# Recognition of cytochrome C by a nanobody

Target, cytochrome C from Gammaproteobacteria: MPYKSKILWIFCSLHWTAVSGSAENNGEQLFLENCAECHQVDGKGIPNIYPALAGNELVQASGEDVALVLIIGRGEMPSFDGAISSEEMASIINYVRNSFGNKGESITGKSIESLQ

Starting nanobody, numbered sequentially along its chain: QVQLVESGGGLVQAGGSLRLSCAASGRNFRYYAMGWFRQAQGKEREFVATILASGRSTYYTNSVKGRFTISRDDATNTVYLQMNSLKPEDTAIYYCAAVLIGDLGYPDDEEDFDYWGQGTQVTVSS

A model of the two together, with the target as the first chain:
Amino acid sequence: MPYKSKILWIFCSLHWTAVSGSAENNGEQLFLENCAECHQVDGKGIPNIYPALAGNELVQASGEDVALVLIIGRGEMPSFDGAISSEEMASIINYVRNSFGNKGESITGKSIESLQ
Amino acid sequence: QVQLVESGGGLVQAGGSLRLSCAASGRNFRYYAMGWFRQAQGKEREFVATILASGRSTYYTNSVKGRFTISRDDATNTVYLQMNSLKPEDTAIYYCAAVLIGDLGYPDDEEDFDYWGQGTQVTVSS
């Protein structure tokens, strides 16, 4: 069965890792899966192409405004409304706001749901 | 898509206070960042203040910090500029502006905003 190899490839490319034990279980994994292709694993983006999340003033100032960016999307940043849950958005946002040298208060999936 | 109407301008003595209002019409006001700009006679229009869509993040030009406060009320689709300790240098036409949030930055330049009101005159007499 040739597609058994493709199935095994899919399972093998599912990287279970605690991602070097660095962070919150779900938020870091969701960031790597949904965000890091553009923003990079270190959150530094690509100059003049994808904005940095590391040291970003909006990212640190307001989790609700970051959530609105995810909900609305713009340009090459897709809308995540309907693609990931509000709880998943909260996990990603809390990870980003407390990684890459950022510091920000946690937000909840419930508060994100109220913005939708 | 969005229409903006300013009100609350007028004549006030130096040291006085004035509150500007900007009524927004259209859907999804909660998704817009809002700003105030002003243009004095013979000068370019300049940034005054911005408030992001959540209402939690504000940014001010240096000359108004501590004197002006931007706020928003999503229930009435209104943004406000409370102006205290007014000076003759604050005399200008004040414009409300709006842009759909979607960038990771504070909109603080004319080119960042898509929708504009007609303006309201504020005159501060010495």

All structures and binding effects described here were predicted by a model, and none was measured experimentally.

## The CDR2 and CDR3 loops

The first variant combined Ala53Ser and Ser54Glu in the binder's CDR2 and was predicted to weaken binding. It added a hydroxyl and a negative charge, but neither it nor the starting design could be placed reliably on the target, so no contact explained the loss.

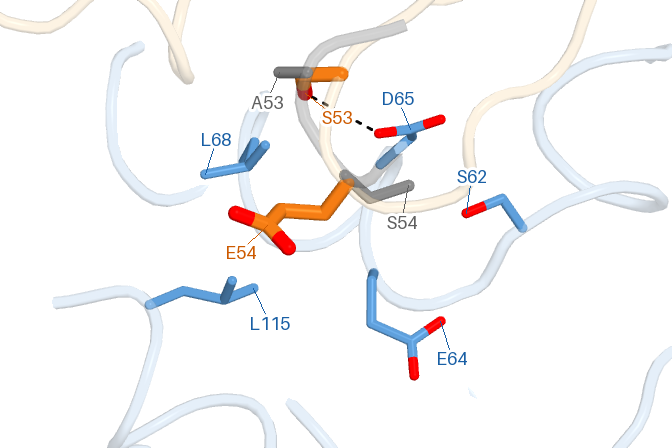
Ala53Ser and Ser54Glu, with old side chains in gray, new ones in orange and target residues, including Ser62, Glu64 and Asp65, in blue. Dashes in these pictures mark polar contacts in a single prediction; the text goes by what most predictions agree on, which may be fewer bonds.

In CDR3, Asp103Thr was expected to reduce affinity relative to the starting design. Exchanging the carboxylate for a small neutral group left the binding mode undefined.

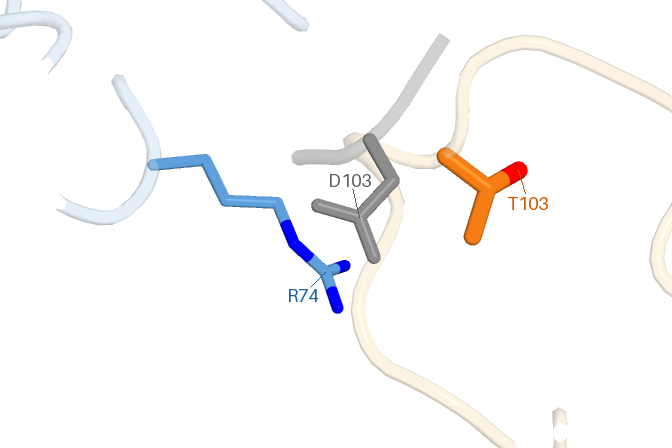
Asp103Thr with target Arg74.

Ser57Met in CDR2, together with Val99Pro and Leu100Phe in CDR3, weakened predicted binding. The larger hydrophobic groups and more constrained backbone produced no dependable complex from which to read a cause.

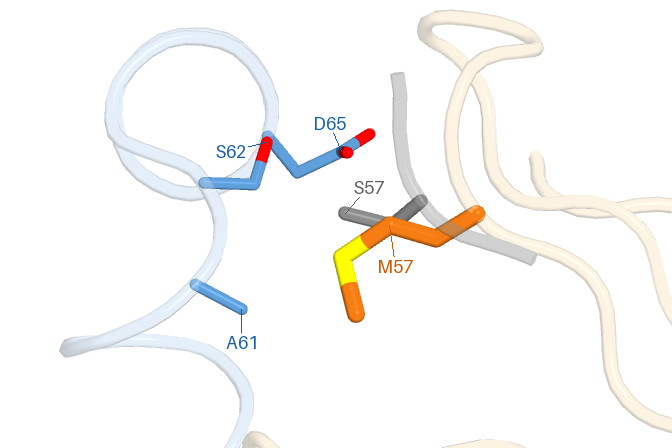
Ser57Met with target Ala61, Ser62 and Asp65.

Pairing Ser54His with Leu104Thr was expected to reduce affinity. One side chain grew and the other became shorter and more polar, while the binder's placement stayed uncertain.

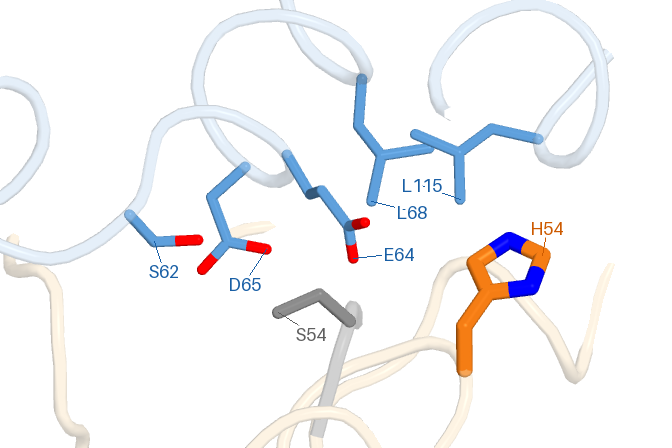
Ser54His with target residues including Ser62, Glu64 and Asp65.

Leu52Ile was predicted to weaken binding. It only moved a side-chain branch closer to the CDR2 backbone, and there were again no trustworthy contacts to interpret. The starting design remained the running best.

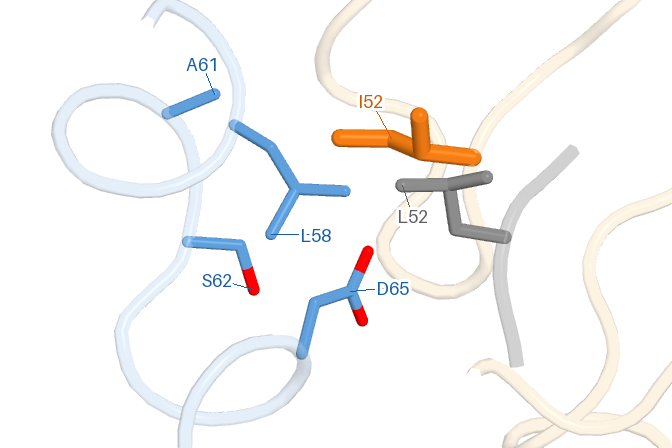
Leu52Ile with target Leu58, Ala61, Ser62 and Asp65.

## The helical face at target Leu68 and the loop at Pro51

Tyr31Arg in CDR1 and Ala53Pro in CDR2 were together expected to enhance affinity greatly, and both were carried forward. A well-defined complex emerged where there had been none. Binder Arg31 lay against target Ile72 and hydrogen-bonded to the backbone of target Leu115, while Pro53 rested on target Leu68. Proline may have stiffened CDR2 while offering a nonpolar ring to the helix, although neither replacement was tested alone.

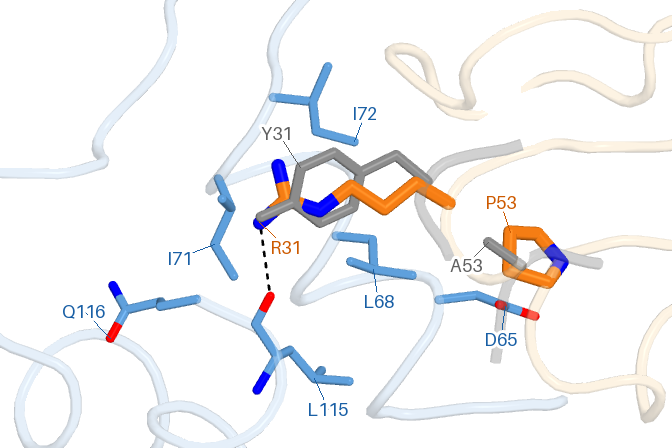
Tyr31Arg and Ala53Pro with target residues including Leu68, Ile72 and Leu115.

The CDR3 replacement Gly105Tyr was predicted to strengthen binding and joined the running best. Glycine had only grazed target Leu58, whereas tyrosine packed against target Pro51. Aromatic rings pair well with proline, though removing a flexible glycine may also have steadied the loop.

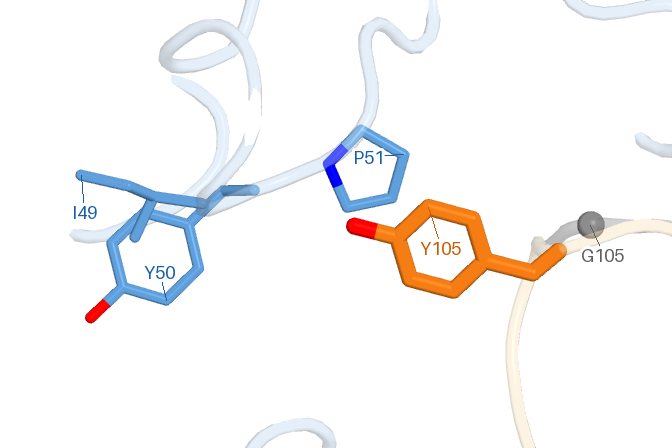
Gly105Tyr with target Ile49, Tyr50 and Pro51.

A variant carrying Arg31Tyr, Ser57Ala and Tyr105Asp left expected affinity about the same and was not retained. Tyr31 preserved the contacts with target Ile72 and Leu115 and also reached Leu68, while position 57 stayed peripheral. Asp105 gave up close packing with target Pro51, and binder Ser54 gained contact with target Glu64, so gains and losses may have cancelled. The complex held without Arg31, which suggested that Pro53 had mattered more in establishing it.

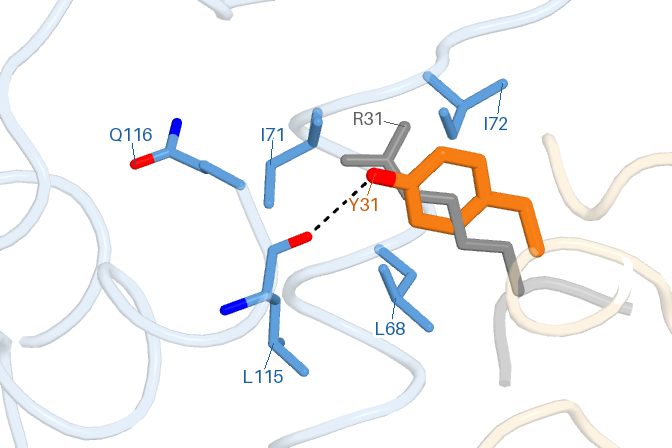
Arg31Tyr with target residues including Leu68, Ile72 and Leu115.

Pro53Asn with Leu100Trp was predicted to weaken binding severely. In the running best, Pro53 had covered target Leu68 and the backbone of Leu100 had hydrogen-bonded to target Arg74, but the variant had no reliable placement. Either the loss of the proline ring or the bulk of tryptophan could have been responsible.

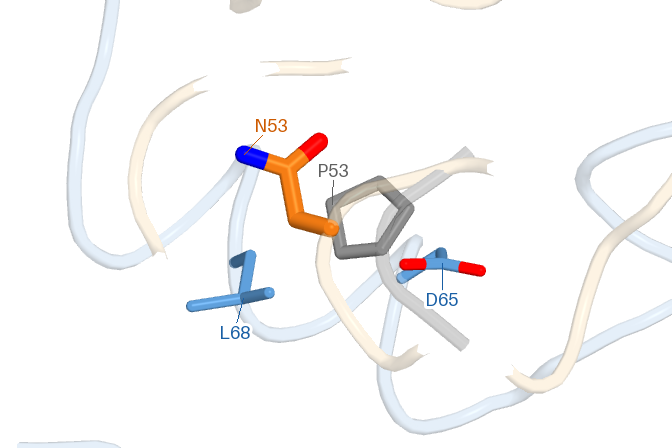
Pro53Asn with target Asp65 and Leu68.

Changing consecutive CDR2 residues through Leu52Asp, Pro53Ser and Ser54Ala sharply reduced expected affinity. Leu52 had lain against target Leu58 and Asp65, Pro53 had met Leu68, and Ser54 had hydrogen-bonded to Ser62 and Asp65. No well-defined complex remained. A carboxylate beside target Asp65, a looser backbone and the missing hydroxyl at position 54 were all plausible causes.

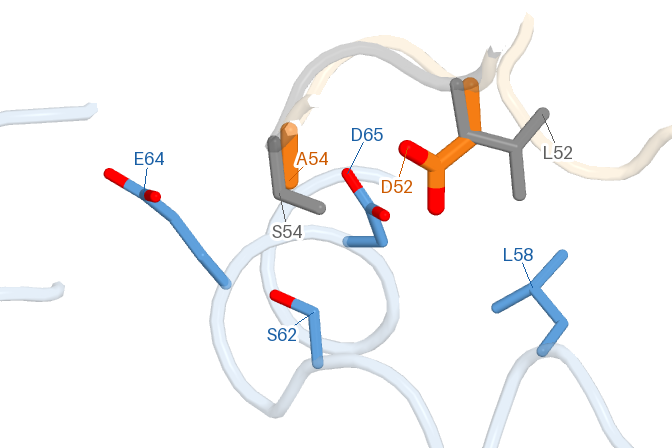
Ser54Ala and Leu52Asp, laid onto the earlier design's pose, with target Leu58, Ser62, Glu64 and Asp65.

## The surface around target Leu58 and Arg74

Asp103Arg and Tyr106Ile in CDR3 were predicted to strengthen binding, and the pair was kept. Asp103 had only skimmed the target, whereas Arg103 lay against target Arg74, as arginines can despite their like charges. Tyr106 had lacked a stable partner, but Ile106 settled against target Glu57 and Leu58. Binder Ile101 shifted from target Asp65 to Leu58, which binder Leu52 released, and Ser54 lost its bond to target Ser62. Closer CDR3 packing probably outweighed these losses.

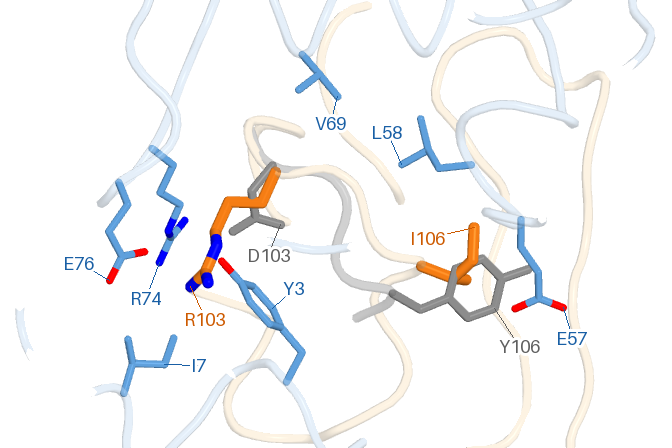
Asp103Arg and Tyr106Ile with target residues including Glu57, Leu58 and Arg74.

The combination of Ala33Ile in CDR1 with Asp108Ser and Glu111Ser in CDR3 was expected to enhance affinity and became the running best. None of these positions held a lasting target contact before or after. Elsewhere, binder Ile101 gained packing with target Asp65 and Val69, and Leu104 with target Val59. The benefit thus appeared indirect, perhaps arising from altered loop shape or less negative charge near an acidic surface.

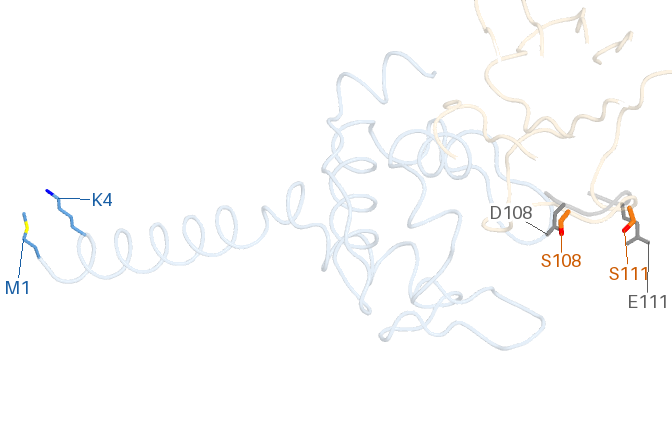
Asp108Ser and Glu111Ser with target Met1 and Lys4.

## Target Asp65 and the patch at Val59 and Val69

With Ser54Gly and Tyr59Phe, predicted binding weakened greatly. Binder Ser54 had hydrogen-bonded to target Asp65 through both side chain and backbone, while glycine kept no steady contact. Phe59 met target Glu57 more closely than tyrosine had, but binder Leu104 lost its packing with target Val59. The broken bonds to Asp65 seemed the likeliest cause, though the variant did not isolate them.

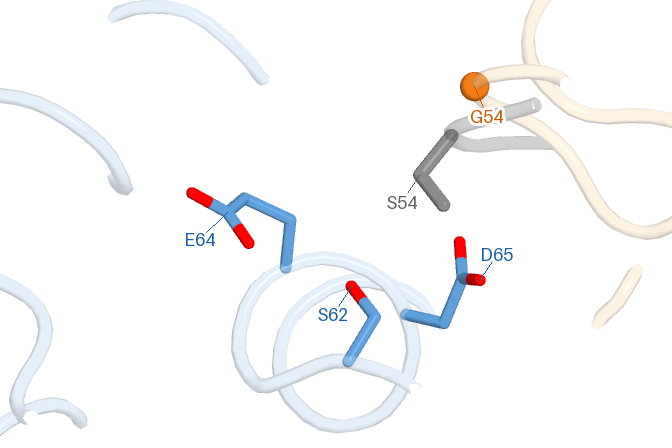
Ser54Gly with target Ser62, Glu64 and Asp65.

Leu104Ser was expected to reduce affinity markedly. Leucine had nestled against target Val59 and Val69, with its backbone hydrogen-bonded to Asn56, whereas serine merely brushed target Arg74. The binder also lost the bond from Arg31 to target Leu115, the packing of Ile101 with target Leu58, and the backbone bond from Gly102 to target Arg74. Such widespread effects from a single replacement suggested that leucine was a hydrophobic anchor for the whole binder.

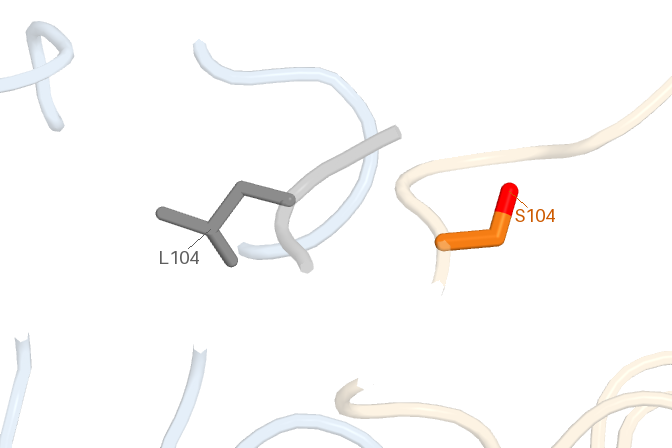
Leu104Ser, with the old binder laid onto the new pose and no target residue close enough to be drawn.

Leu104Asp together with Ile106Ser was predicted to weaken binding greatly. Asp104 left the target valines for a glancing contact with Arg74, and Ser106 no longer held target Glu57 or Leu58. Binder residues 101 to 103 lost contacts too, and new hydrogen bonds from Arg30 to the backbone of target Ser114 and from Ser54 to target Ser62 did not compensate. The result was consistent with the cost of burying a charge against nonpolar side chains.

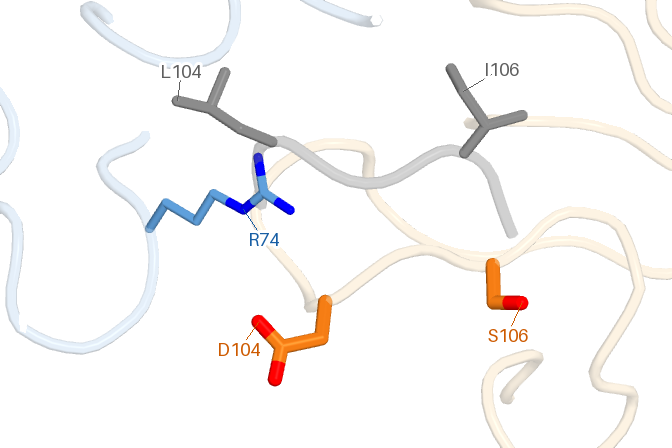
Leu104Asp and Ile106Ser with target Arg74, the old binder laid onto the new pose.

Ser54Gly, Ile101Glu and Gly102Asp brought a large fall in expected affinity, and the binding mode became uncertain. Ile101 had spanned target Leu58, Asp65, Leu68 and Val69, a mostly nonpolar site whose acidic residue would likely repel glutamate. Aspartate may have disturbed the backbone pairing of Gly102 with target Arg74, and the Ser54 hydroxyl was also gone, so the effects could not be separated.

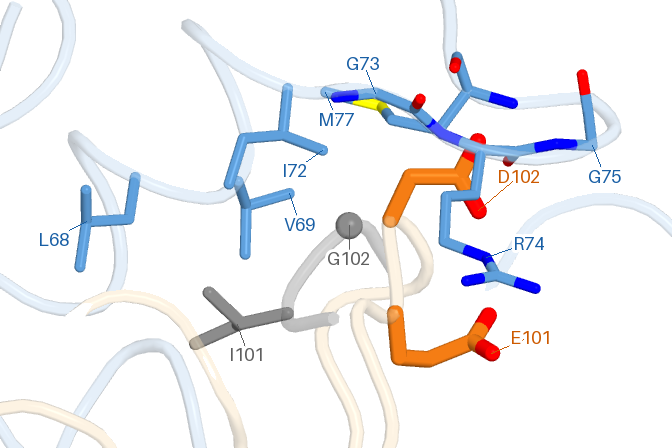
Gly102Asp and Ile101Glu, laid onto the earlier design's pose, with target residues including Leu68, Val69 and Arg74.

Ser54Asn with Leu100Glu left predicted binding essentially unchanged, and the running best stood. Asn54 maintained the side-chain and backbone hydrogen bonds to target Asp65 and lay against Ser62, suggesting that an amide could stand in for the hydroxyl. Glu100 reached target Ile72, whereas Leu100 had by then only grazed Arg74. Binder Pro53 took over packing with Asp65 from Leu52, and Leu104 lost its packing with target Val59.

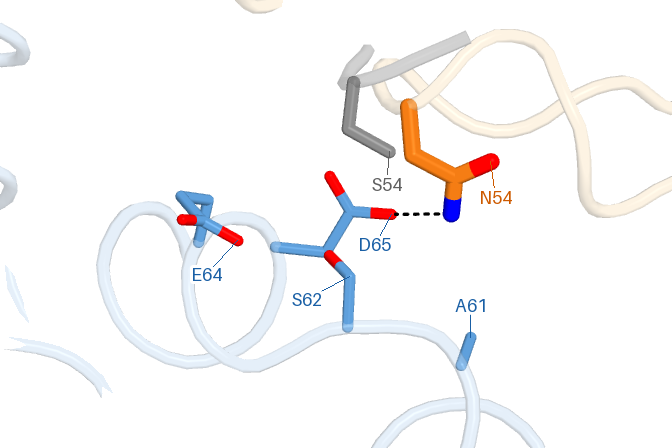
Ser54Asn with target Ala61, Ser62, Glu64 and Asp65.

A variant with Ser54Asn, Arg56Lys and Leu104Asp was expected to reduce affinity severely and could not be placed reliably. Binder Arg56 had formed a salt bridge with target Glu64, which lysine could in principle preserve. Since Asn54 had been tolerated earlier, removing Leu104 from the target valines was the most probable cause, although lysine may have contributed.

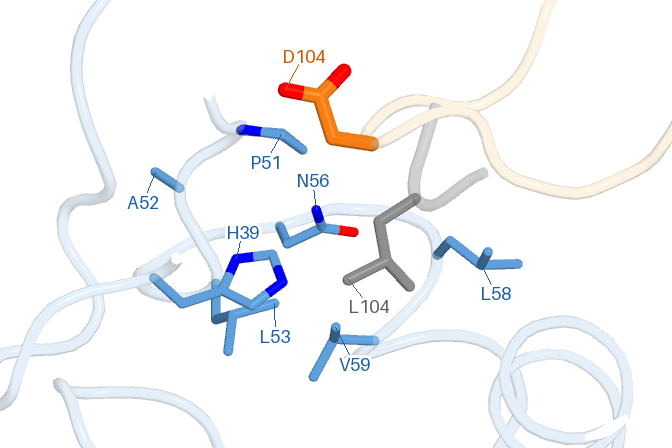
Leu104Asp with target residues including Asn56, Leu58 and Val59.

## The interface as a whole

The best design carried Tyr31Arg, Ala33Ile, Ala53Pro, Asp103Arg, Gly105Tyr, Tyr106Ile, Asp108Ser and Glu111Ser. It was predicted to bind far more strongly than the starting nanobody, through a confidently modelled interface.

Final sequence: QVQLVESGGGLVQAGGSLRLSCAASGRNFRRYIMGWFRQAQGKEREFVATILPSGRSTYYTNSVKGRFTISRDDATNTVYLQMNSLKPEDTAIYYCAAVLIGRLYIPSDESDFDYWGQGTQVTVSS

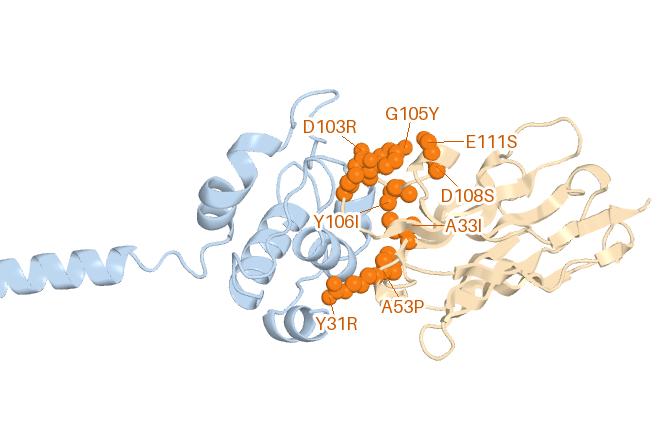
The final complex, with the target in pale blue, the binder in pale orange and side chains that differ from the start as orange spheres.

The predictions favored aliphatic CDR3 side chains, Ile101, Leu104 and Ile106, over the target surface formed by Leu58, Val59, Leu68 and Val69, with the clearest evidence for Leu104. Target Arg74 was held by the backbone of Gly102, packing from Arg103 and a salt bridge from binder Asp114. In CDR2, the favored arrangement placed Pro53 on target Leu68, Leu52 and a small hydrogen-bond donor at position 54 against target Asp65, and Arg56 opposite target Glu64. Binder position 31 accepted arginine or tyrosine, each able to cover target Ile72 and bond to the Leu115 backbone.

The predictions disfavored small polar or acidic residues at binder position 104. On the less direct evidence of combined replacements, they also argued against removing Pro53, shrinking position 54 to glycine or alanine, and placing acidic side chains at positions 52, 101 or 102.